# An antibody Fv against a pit viper pyrin domain

The binder covered a mostly helical surface of pyrin domain-containing protein 1 from Crotalinae, running from the N-terminus across an acidic patch to the last helices, with a loop at one edge.

Target sequence: MSVSVRDYIGKVLRDLTDDEFRRFKANLRDYQVGPGYENIPRGQLQNADALTVSDLLISYYCEDYAMEVASAVLMASNCMPQAQMLLGR

Starting Fv: VH: QVQLVQSGAEMKKPGSSVKVSCKASGGSIDEDAIDWVRQAPGQGLEWMGGIILFFDIIKYAEKFQGRLTITADRATNTAYMELSSLRFEDTAIYYCARGSFDEESGRLRFYWGQGTLVTVSS VL: DIVMTQSPLSLPVTPGEPASISCRSNQSLNSDAAPLLLNWYLQRPGQSPQVLIYFLSLRQPGVPDRFSGSGSGTDFTLKISRVEAEDVGVYYCMQKAYGLYTFGPGTKVDIK

Modelled complex:
């Protein structure tokens, strides 16, 4: 039995509090991504729910980099256990 | 207590293959990522690849694509690497490494096997 | 490709004094404010490597607080506030980027 990266990130983000998720989206908007990648536009993030944000992460960054970006942004959003849980994957 | 125990040293000829095992105790490998890192004599560490059973993802460093196969057996809680078409420069100690998230502490813990010396000589 | 360098490659130390090891990437690893996927390892003579620091600055449980990690952009530092005899060995930095891991060449720390 395998779990998709998209669904796992979505589940982790859905379990955040409203304040944590709002901080996550704000920090994701401002996160300095690596060469060859672009930030997800604010307009796409503003009203996105957890699964939509996970879809956007995968679409912009593919599975491996999306996990790295999500972990880093969770850390920056003071969601330390969630950041480490993703990093352990 | 979590441990990673690797199979014993191997003497191999050029052109052959080697399969190294890494048995985990104290937890299921289904929950963790397992990585393989090697170290040639007098050299530094070199990442070879890894497996994440939770996602069914296997990644290989470009240098080893086509020669390295990483597998795992859930029933025996054991990960494997197999390196084919061995060359003299493949002489190294091969390590498995495991990162595990501890839900109680909310922190990652990292474990390394004892290493497996593979010597490639004619 | 990501290339990691370390400075110095050899570091003689006196117990009780501070030590500092630098690691540099040829590509930026983080934003200015965000934590980085950078780890530090110690390999003591005759032993397997062990993680000291992960996520740029987090110590693995059991690692003494005399070890600290910091940095941003392409430049990272491991500091030992007071070196002890047990700190002898080779220190490696490592970056995870795009699902791939790259180690630095190592810094050998020895007692003078």

Numbering is sequential along each chain, rather than following an antibody scheme. All structures and binding changes were computed, not measured. Each variant was compared with its parent, the best design so far.

## Heavy-chain I52R; light-chain L36Y, K96L

With these substitutions, the modelled complex seemed more tightly bound. In CDR-H2, heavy-chain I52 had touched only target R89; arginine also reached M67 and L87 and hydrogen-bonded to the L86, L87 and R89 backbone. Exposed carbonyls at a helix end generally suit a positive donor. Light-chain Y36 gained contact with target M75, while light-chain L96 barely reached E68, which lysine had touched. Credit could not be divided, and all were kept.

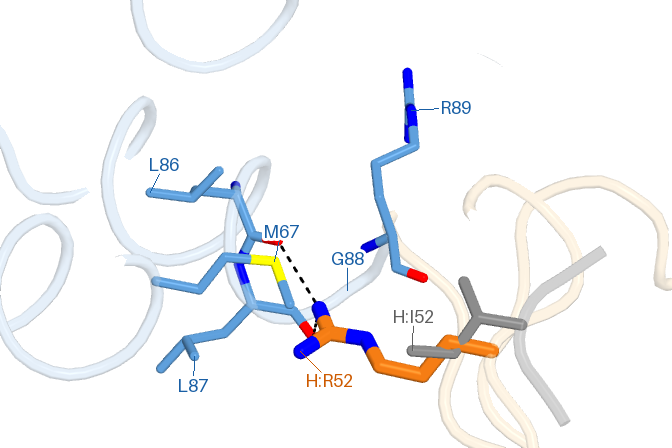
Heavy-chain I52R near target M67 and L86–R89, with the old side chain gray, the new one orange and target residues blue. Only one of the repeated predictions is pictured each time, with dashes for its possible hydrogen bonds; some don't hold up in repeat predictions, and the text doesn't count them.

## Heavy-chain R52E, F54M; light-chain S31N, Y98G

Predicted binding deteriorated sharply after these substitutions, and the pose changed. Heavy-chain E52 left the target's C-terminus for S4, near the like-charged D7. Heavy-chain M54 met target K11 and L51, abandoning phenylalanine's V3, Y8 and R89. Both light-chain positions lost contact.

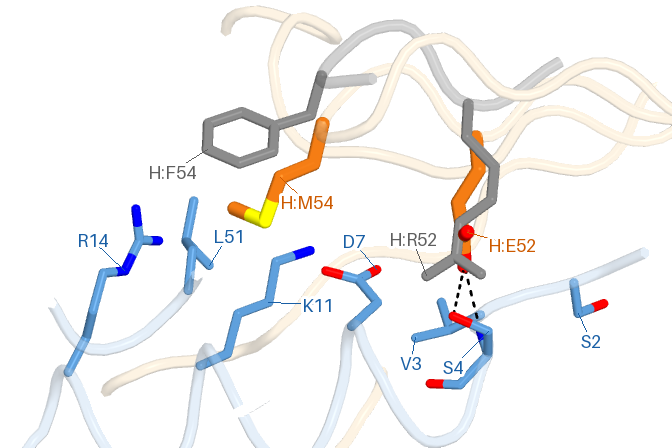
Heavy-chain R52E and F54M near target S4, D7, K11 and L51, with the old binder laid onto the new pose.

## Heavy-chain L108V; light-chain A34R

With this pair, affinity was expected to increase. In CDR-H3, heavy-chain V108 kept its backbone hydrogen bond to target Q84 and added packing against L87 and G88, perhaps because a compact side chain fitted more closely. Light-chain R34 reached target Y31 and the Q32 backbone, where alanine had made only glancing contacts. Both were carried forward.

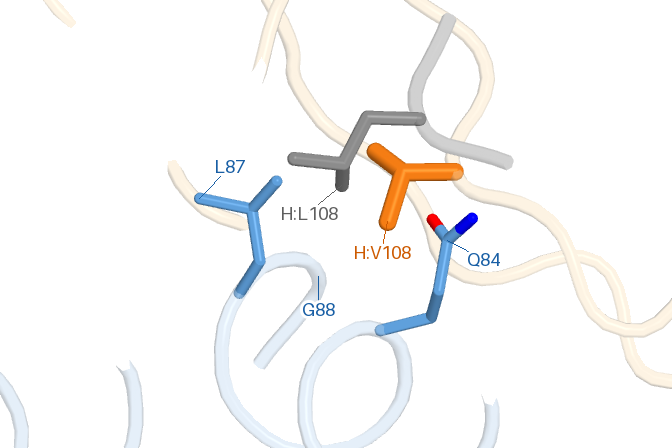
Heavy-chain L108V beside target Q84, L87 and G88.

## Light-chain Y98G, G99S

With these CDR-L3 substitutions, the modelled complex seemed far more loosely bound. Light-chain G98 kept the backbone hydrogen bond to target E68 but lost the ring's packing against G34, P35 and Y65. Light-chain S99 lost glycine's own bond to E68. Either loss could have mattered.

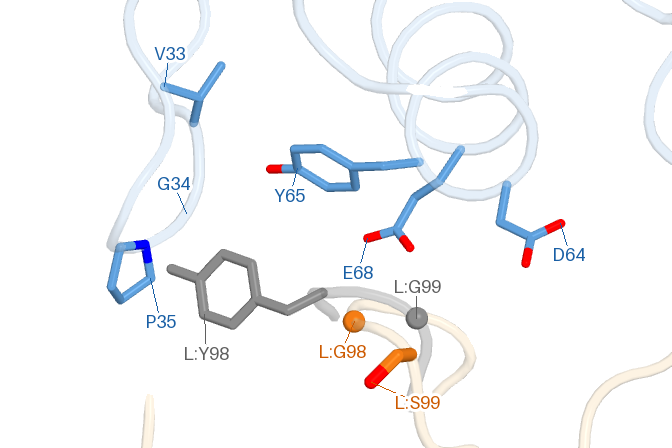
Light-chain Y98G and G99S near target G34, P35, Y65 and E68.

## Heavy-chain R52T; light-chain L96F

Predicted binding deteriorated greatly after these changes. Heavy-chain T52 hydrogen-bonded to the target's R89 backbone but no longer reached M67 or L86. Light-chain F96 touched target E68 just as leucine had, making the lost arginine the likelier cause.

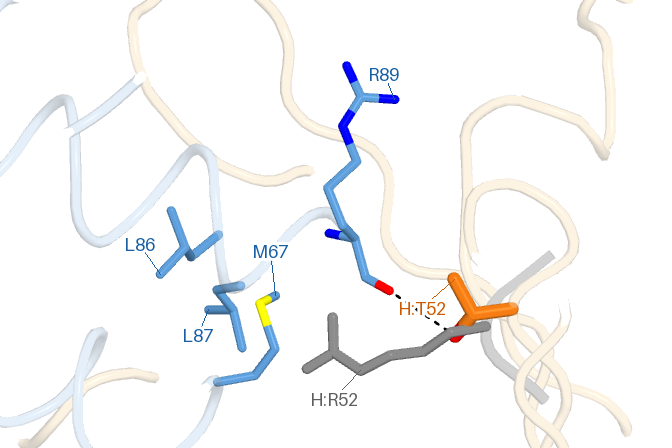
Heavy-chain R52T near target M67, L86, L87 and R89.

## Heavy-chain F55N; light-chain S28R, R34Y, Y54M

Given these substitutions, affinity was expected to fall steeply. No reliable pose emerged, so the new contacts were unknown. In the parent, heavy-chain F55 had covered target S4, V5, Y8, M67 and R89, light-chain R34 had met Y31, and light-chain Y54 had hydrogen-bonded to Q84. Light-chain S28 had only brushed Q32.

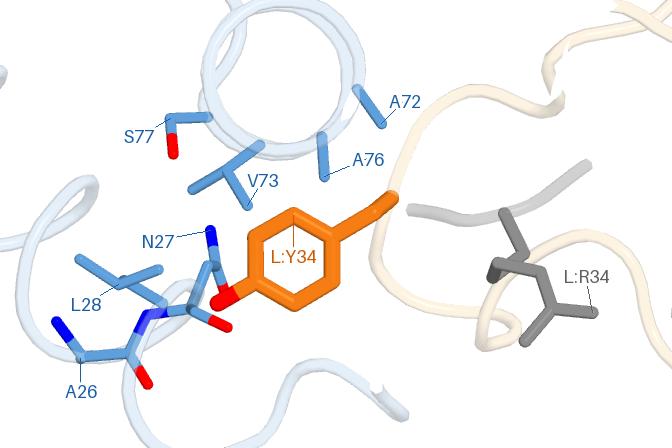
Light-chain R34Y near target N27, A72 and A76, with the variant laid onto the parent's pose.

## Heavy-chain R52I, I57L

With this pair, the modelled complex seemed much more loosely bound. Restored heavy-chain I52 touched target R89 but lost arginine's reach to M67 and L86. Heavy-chain L57 lay against target E63 as isoleucine had, again suggesting that position 52 was responsible.

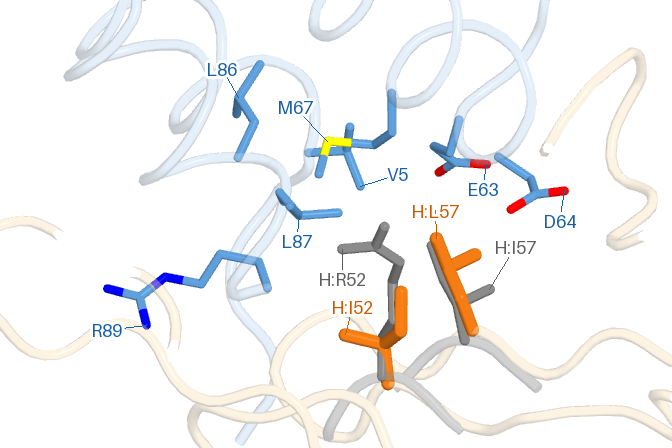
Heavy-chain R52I and I57L near target E63, M67, L86 and R89.

## Heavy-chain F55V, F110M

Predicted binding deteriorated severely after these substitutions, and the pose shifted. Heavy-chain V55 retained target V5 and Y8 but lost S4, M67 and R89, suggesting that valine was too small for this largely hydrophobic patch. Heavy-chain M110 met target R89, whereas phenylalanine had grazed L87.

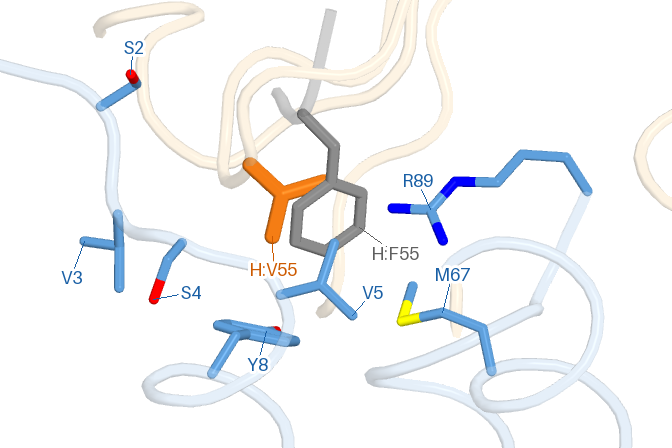
Heavy-chain F55V among target S4, V5, Y8, M67 and R89.

## Light-chain S28L, A33G

With these CDR-L1 substitutions, affinity was expected to decrease. Light-chain L28, like serine, hardly touched target Q32. Light-chain G33 lost alanine's packing against target Y31, A72 and V73, and neighbouring hydrogen bonds to Q32 disappeared. Glycine may have loosened the loop.

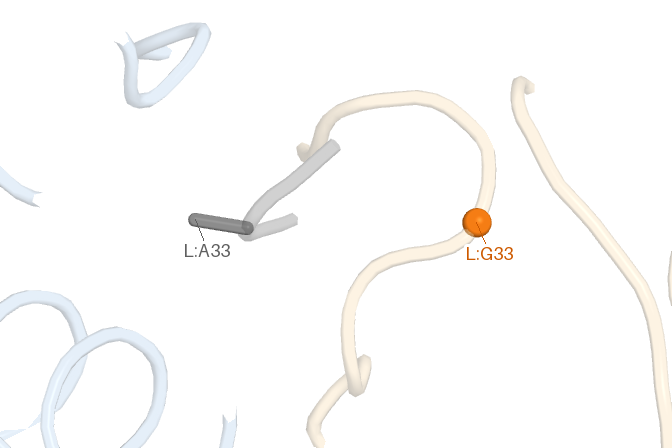
Light-chain A33G, with the old binder laid onto the new pose and no target residue close enough to draw.

## Heavy-chain I57L, G99T; light-chain S31N, A97L

With these substitutions, the modelled complex seemed more tightly bound. The contacts did not explain why. Heavy-chain L57 still met target E63, heavy-chain T99 and light-chain L97 stayed at the fringe, and light-chain N31 lost target Y31. Elsewhere, light-chain F55 regained target Q84, while heavy-chain R52 lost its bond to L86. This variant became the parent.

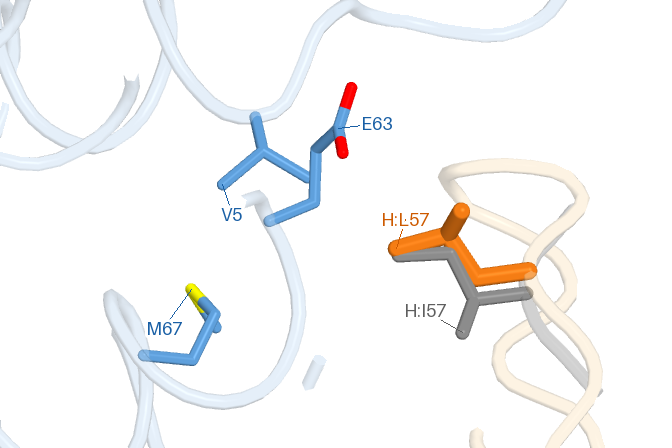
Heavy-chain I57L near target V5, E63 and M67.

## Heavy-chain E31V; light-chain Y54I, F55K, Y98R

Predicted binding deteriorated drastically after these changes, and the Fv docked differently. Heavy-chain V31 traded a salt bridge with target R89 for packing against V3 and Y8. Light-chain I54 and R98 lost the tyrosines' contacts. Light-chain K55 paired with target E20, leaving the M75, A83, Q84 and L87 surface that phenylalanine had covered.

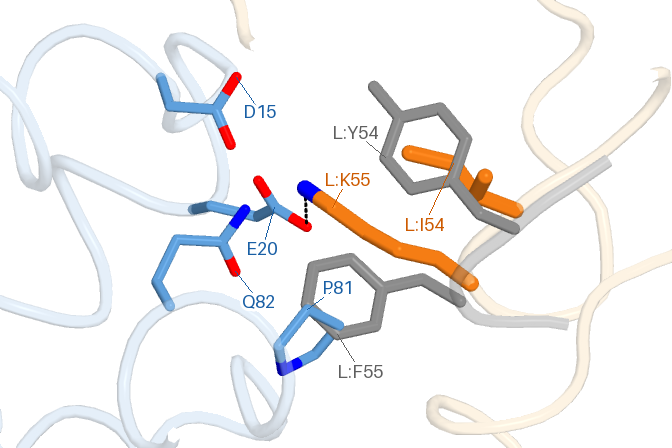
Light-chain F55K and Y54I near target D15, E20, P81 and Q82, with the old binder laid onto the new pose.

## Heavy-chain L57R; light-chain Y98V

Given this pair, affinity was expected to decrease. Heavy-chain R57 added salt bridges to target E63 and D64, while light-chain V98 kept its backbone bond to E68 but exchanged V33, G34 and P35 for Y37 and Y65. The new charge pairs apparently did not offset the other changes.

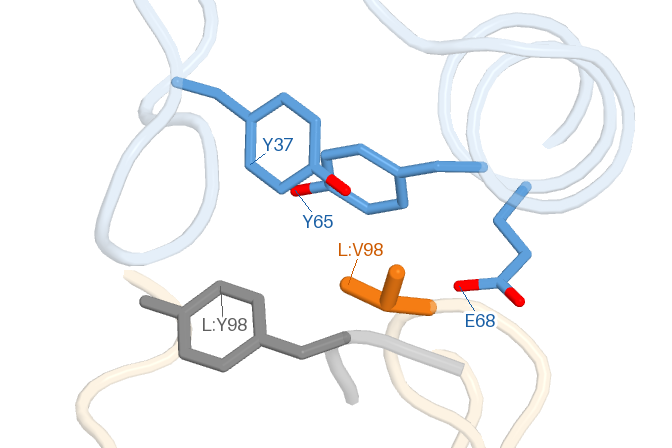
Light-chain Y98V near target Y37, Y65 and E68, with the old binder laid onto the new pose.

## Heavy-chain D56T, R107T

With these substitutions, the modelled complex seemed about as tightly bound. Heavy-chain T56 lost aspartate's hydrogen bond to target S2, while heavy-chain T107 packed against Q84, which arginine had only skimmed. The effects may have been small or have cancelled. The parent was retained.

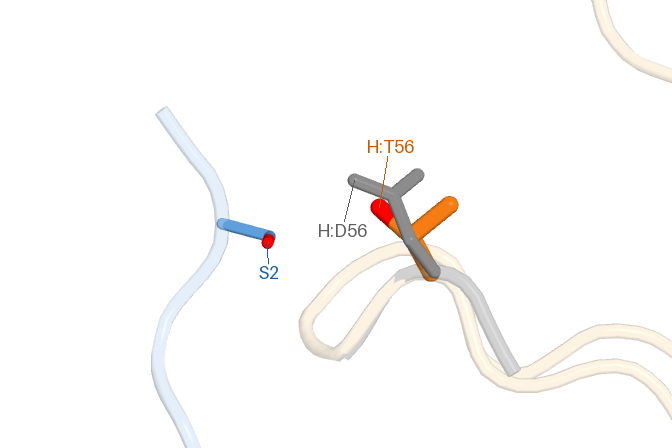
Heavy-chain D56T beside target S2.

## Heavy-chain F55R; light-chain A33V, Y36R, L97F

Predicted binding deteriorated sharply after these substitutions, and the pose moved. Heavy-chain R55 gained a salt bridge to target D64 and a bond to the R89 backbone but lost S4 and Y8. Light-chain V33 lost target Y31 and A72, light-chain R36 largely left M75 and A76, and light-chain F97 remained peripheral. Arginine probably replaced aromatic packing poorly.

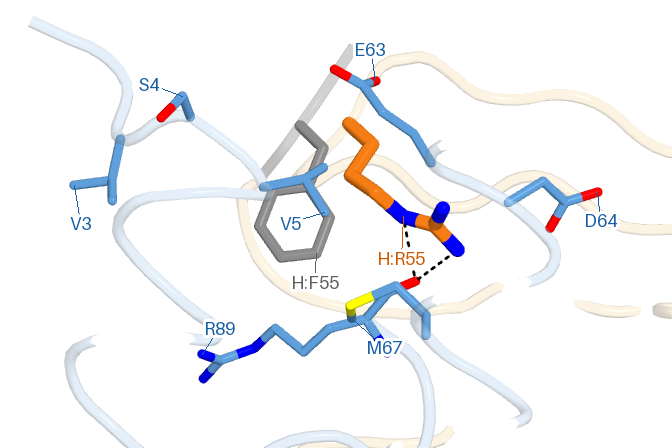
Heavy-chain F55R near target V5, D64, M67 and R89.

## Heavy-chain R52V, F101K

With this pair, affinity was expected to drop greatly, and no dependable pose was found. The parent's heavy-chain R52 had lain against target R89, and heavy-chain F101 against Q84, M85, G88 and R89. Lysine there might have been repelled by R89, though its effect was not isolated.

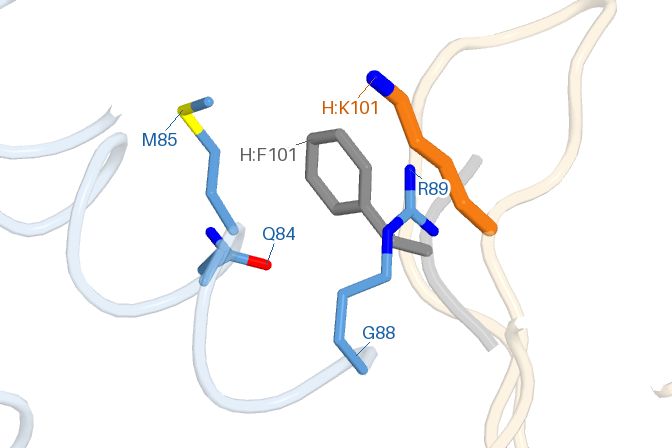
Heavy-chain F101K near target Q84, M85, G88 and R89, with the variant laid onto the parent's pose.

## Heavy-chain T99G, V108L; light-chain Y36L, L96K

With these reversions, the modelled complex seemed more loosely bound. Heavy-chain L108 lost target L87 and G88, and light-chain L36 lost M75 and A76. Heavy-chain G99 and light-chain K96 changed their own contacts little. Heavy-chain R52 regained backbone bonds, apparently too little to offset the lost packing.

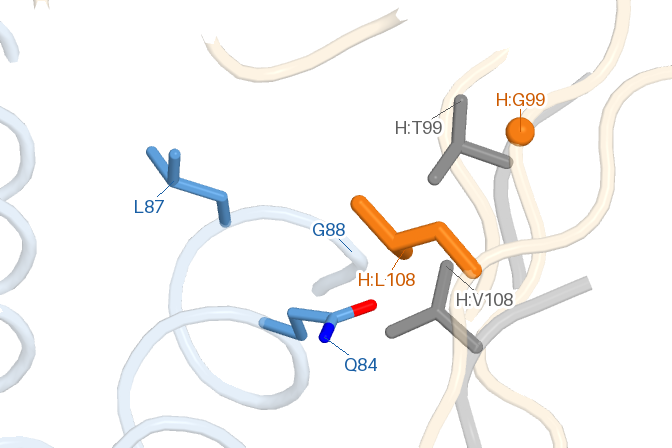
Heavy-chain V108L and T99G near target Q84, L87 and G88.

## The final design

The best design carried heavy-chain I52R, I57L, G99T and L108V, with light-chain S31N, A34R, L36Y, K96L and A97L. It was predicted to bind far better than the start, through a confidently modelled interface.

Final Fv: VH: QVQLVQSGAEMKKPGSSVKVSCKASGGSIDEDAIDWVRQAPGQGLEWMGGIRLFFDLIKYAEKFQGRLTITADRATNTAYMELSSLRFEDTAIYYCARTSFDEESGRVRFYWGQGTLVTVSS VL: DIVMTQSPLSLPVTPGEPASISCRSNQSLNNDARPYLLNWYLQRPGQSPQVLIYFLSLRQPGVPDRFSGSGSGTDFTLKISRVEAEDVGVYYCMQLLYGLYTFGPGTKVDIK

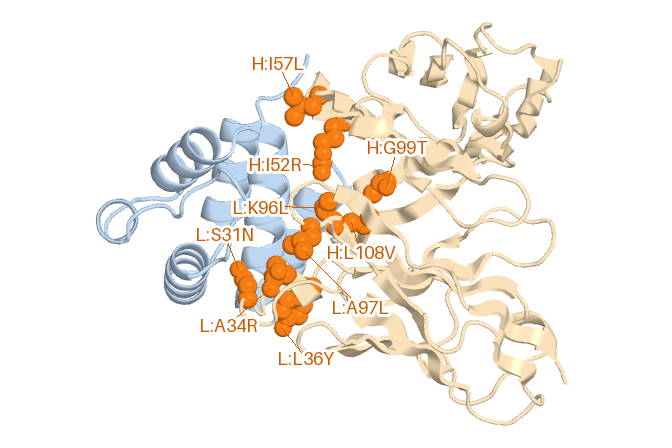
The final complex, with the target pale blue, the binder pale orange and side chains differing from the start as orange spheres.

## What this target wants

Substitutions always came in groups, so these preferences are inferences. At the target's C-terminus, the predictions favored heavy-chain arginine at 52, phenylalanine at 101 and compact valine at 108, with heavy-chain E31 and E103 pairing with target R89. They also favored heavy-chain F54 and F55 over the patch formed by target V3, V5, Y8 and M67.

In the light chain, they favored aromatics: Y36 on target M75 and A76, Y54 and F55 around Q84 and L87, and Y98 against the V33–P35 loop. Small light-chain A33 and long R34 suited target Y31, while light-chain G99 preserved a backbone bond to E68.

The predictions disfavored replacing heavy-chain R52 with shorter or acidic residues, shrinking the interface aromatics, or trading them for charges. New salt bridges to target E20, E63 or D64 never rescued a variant that had given up aromatic packing.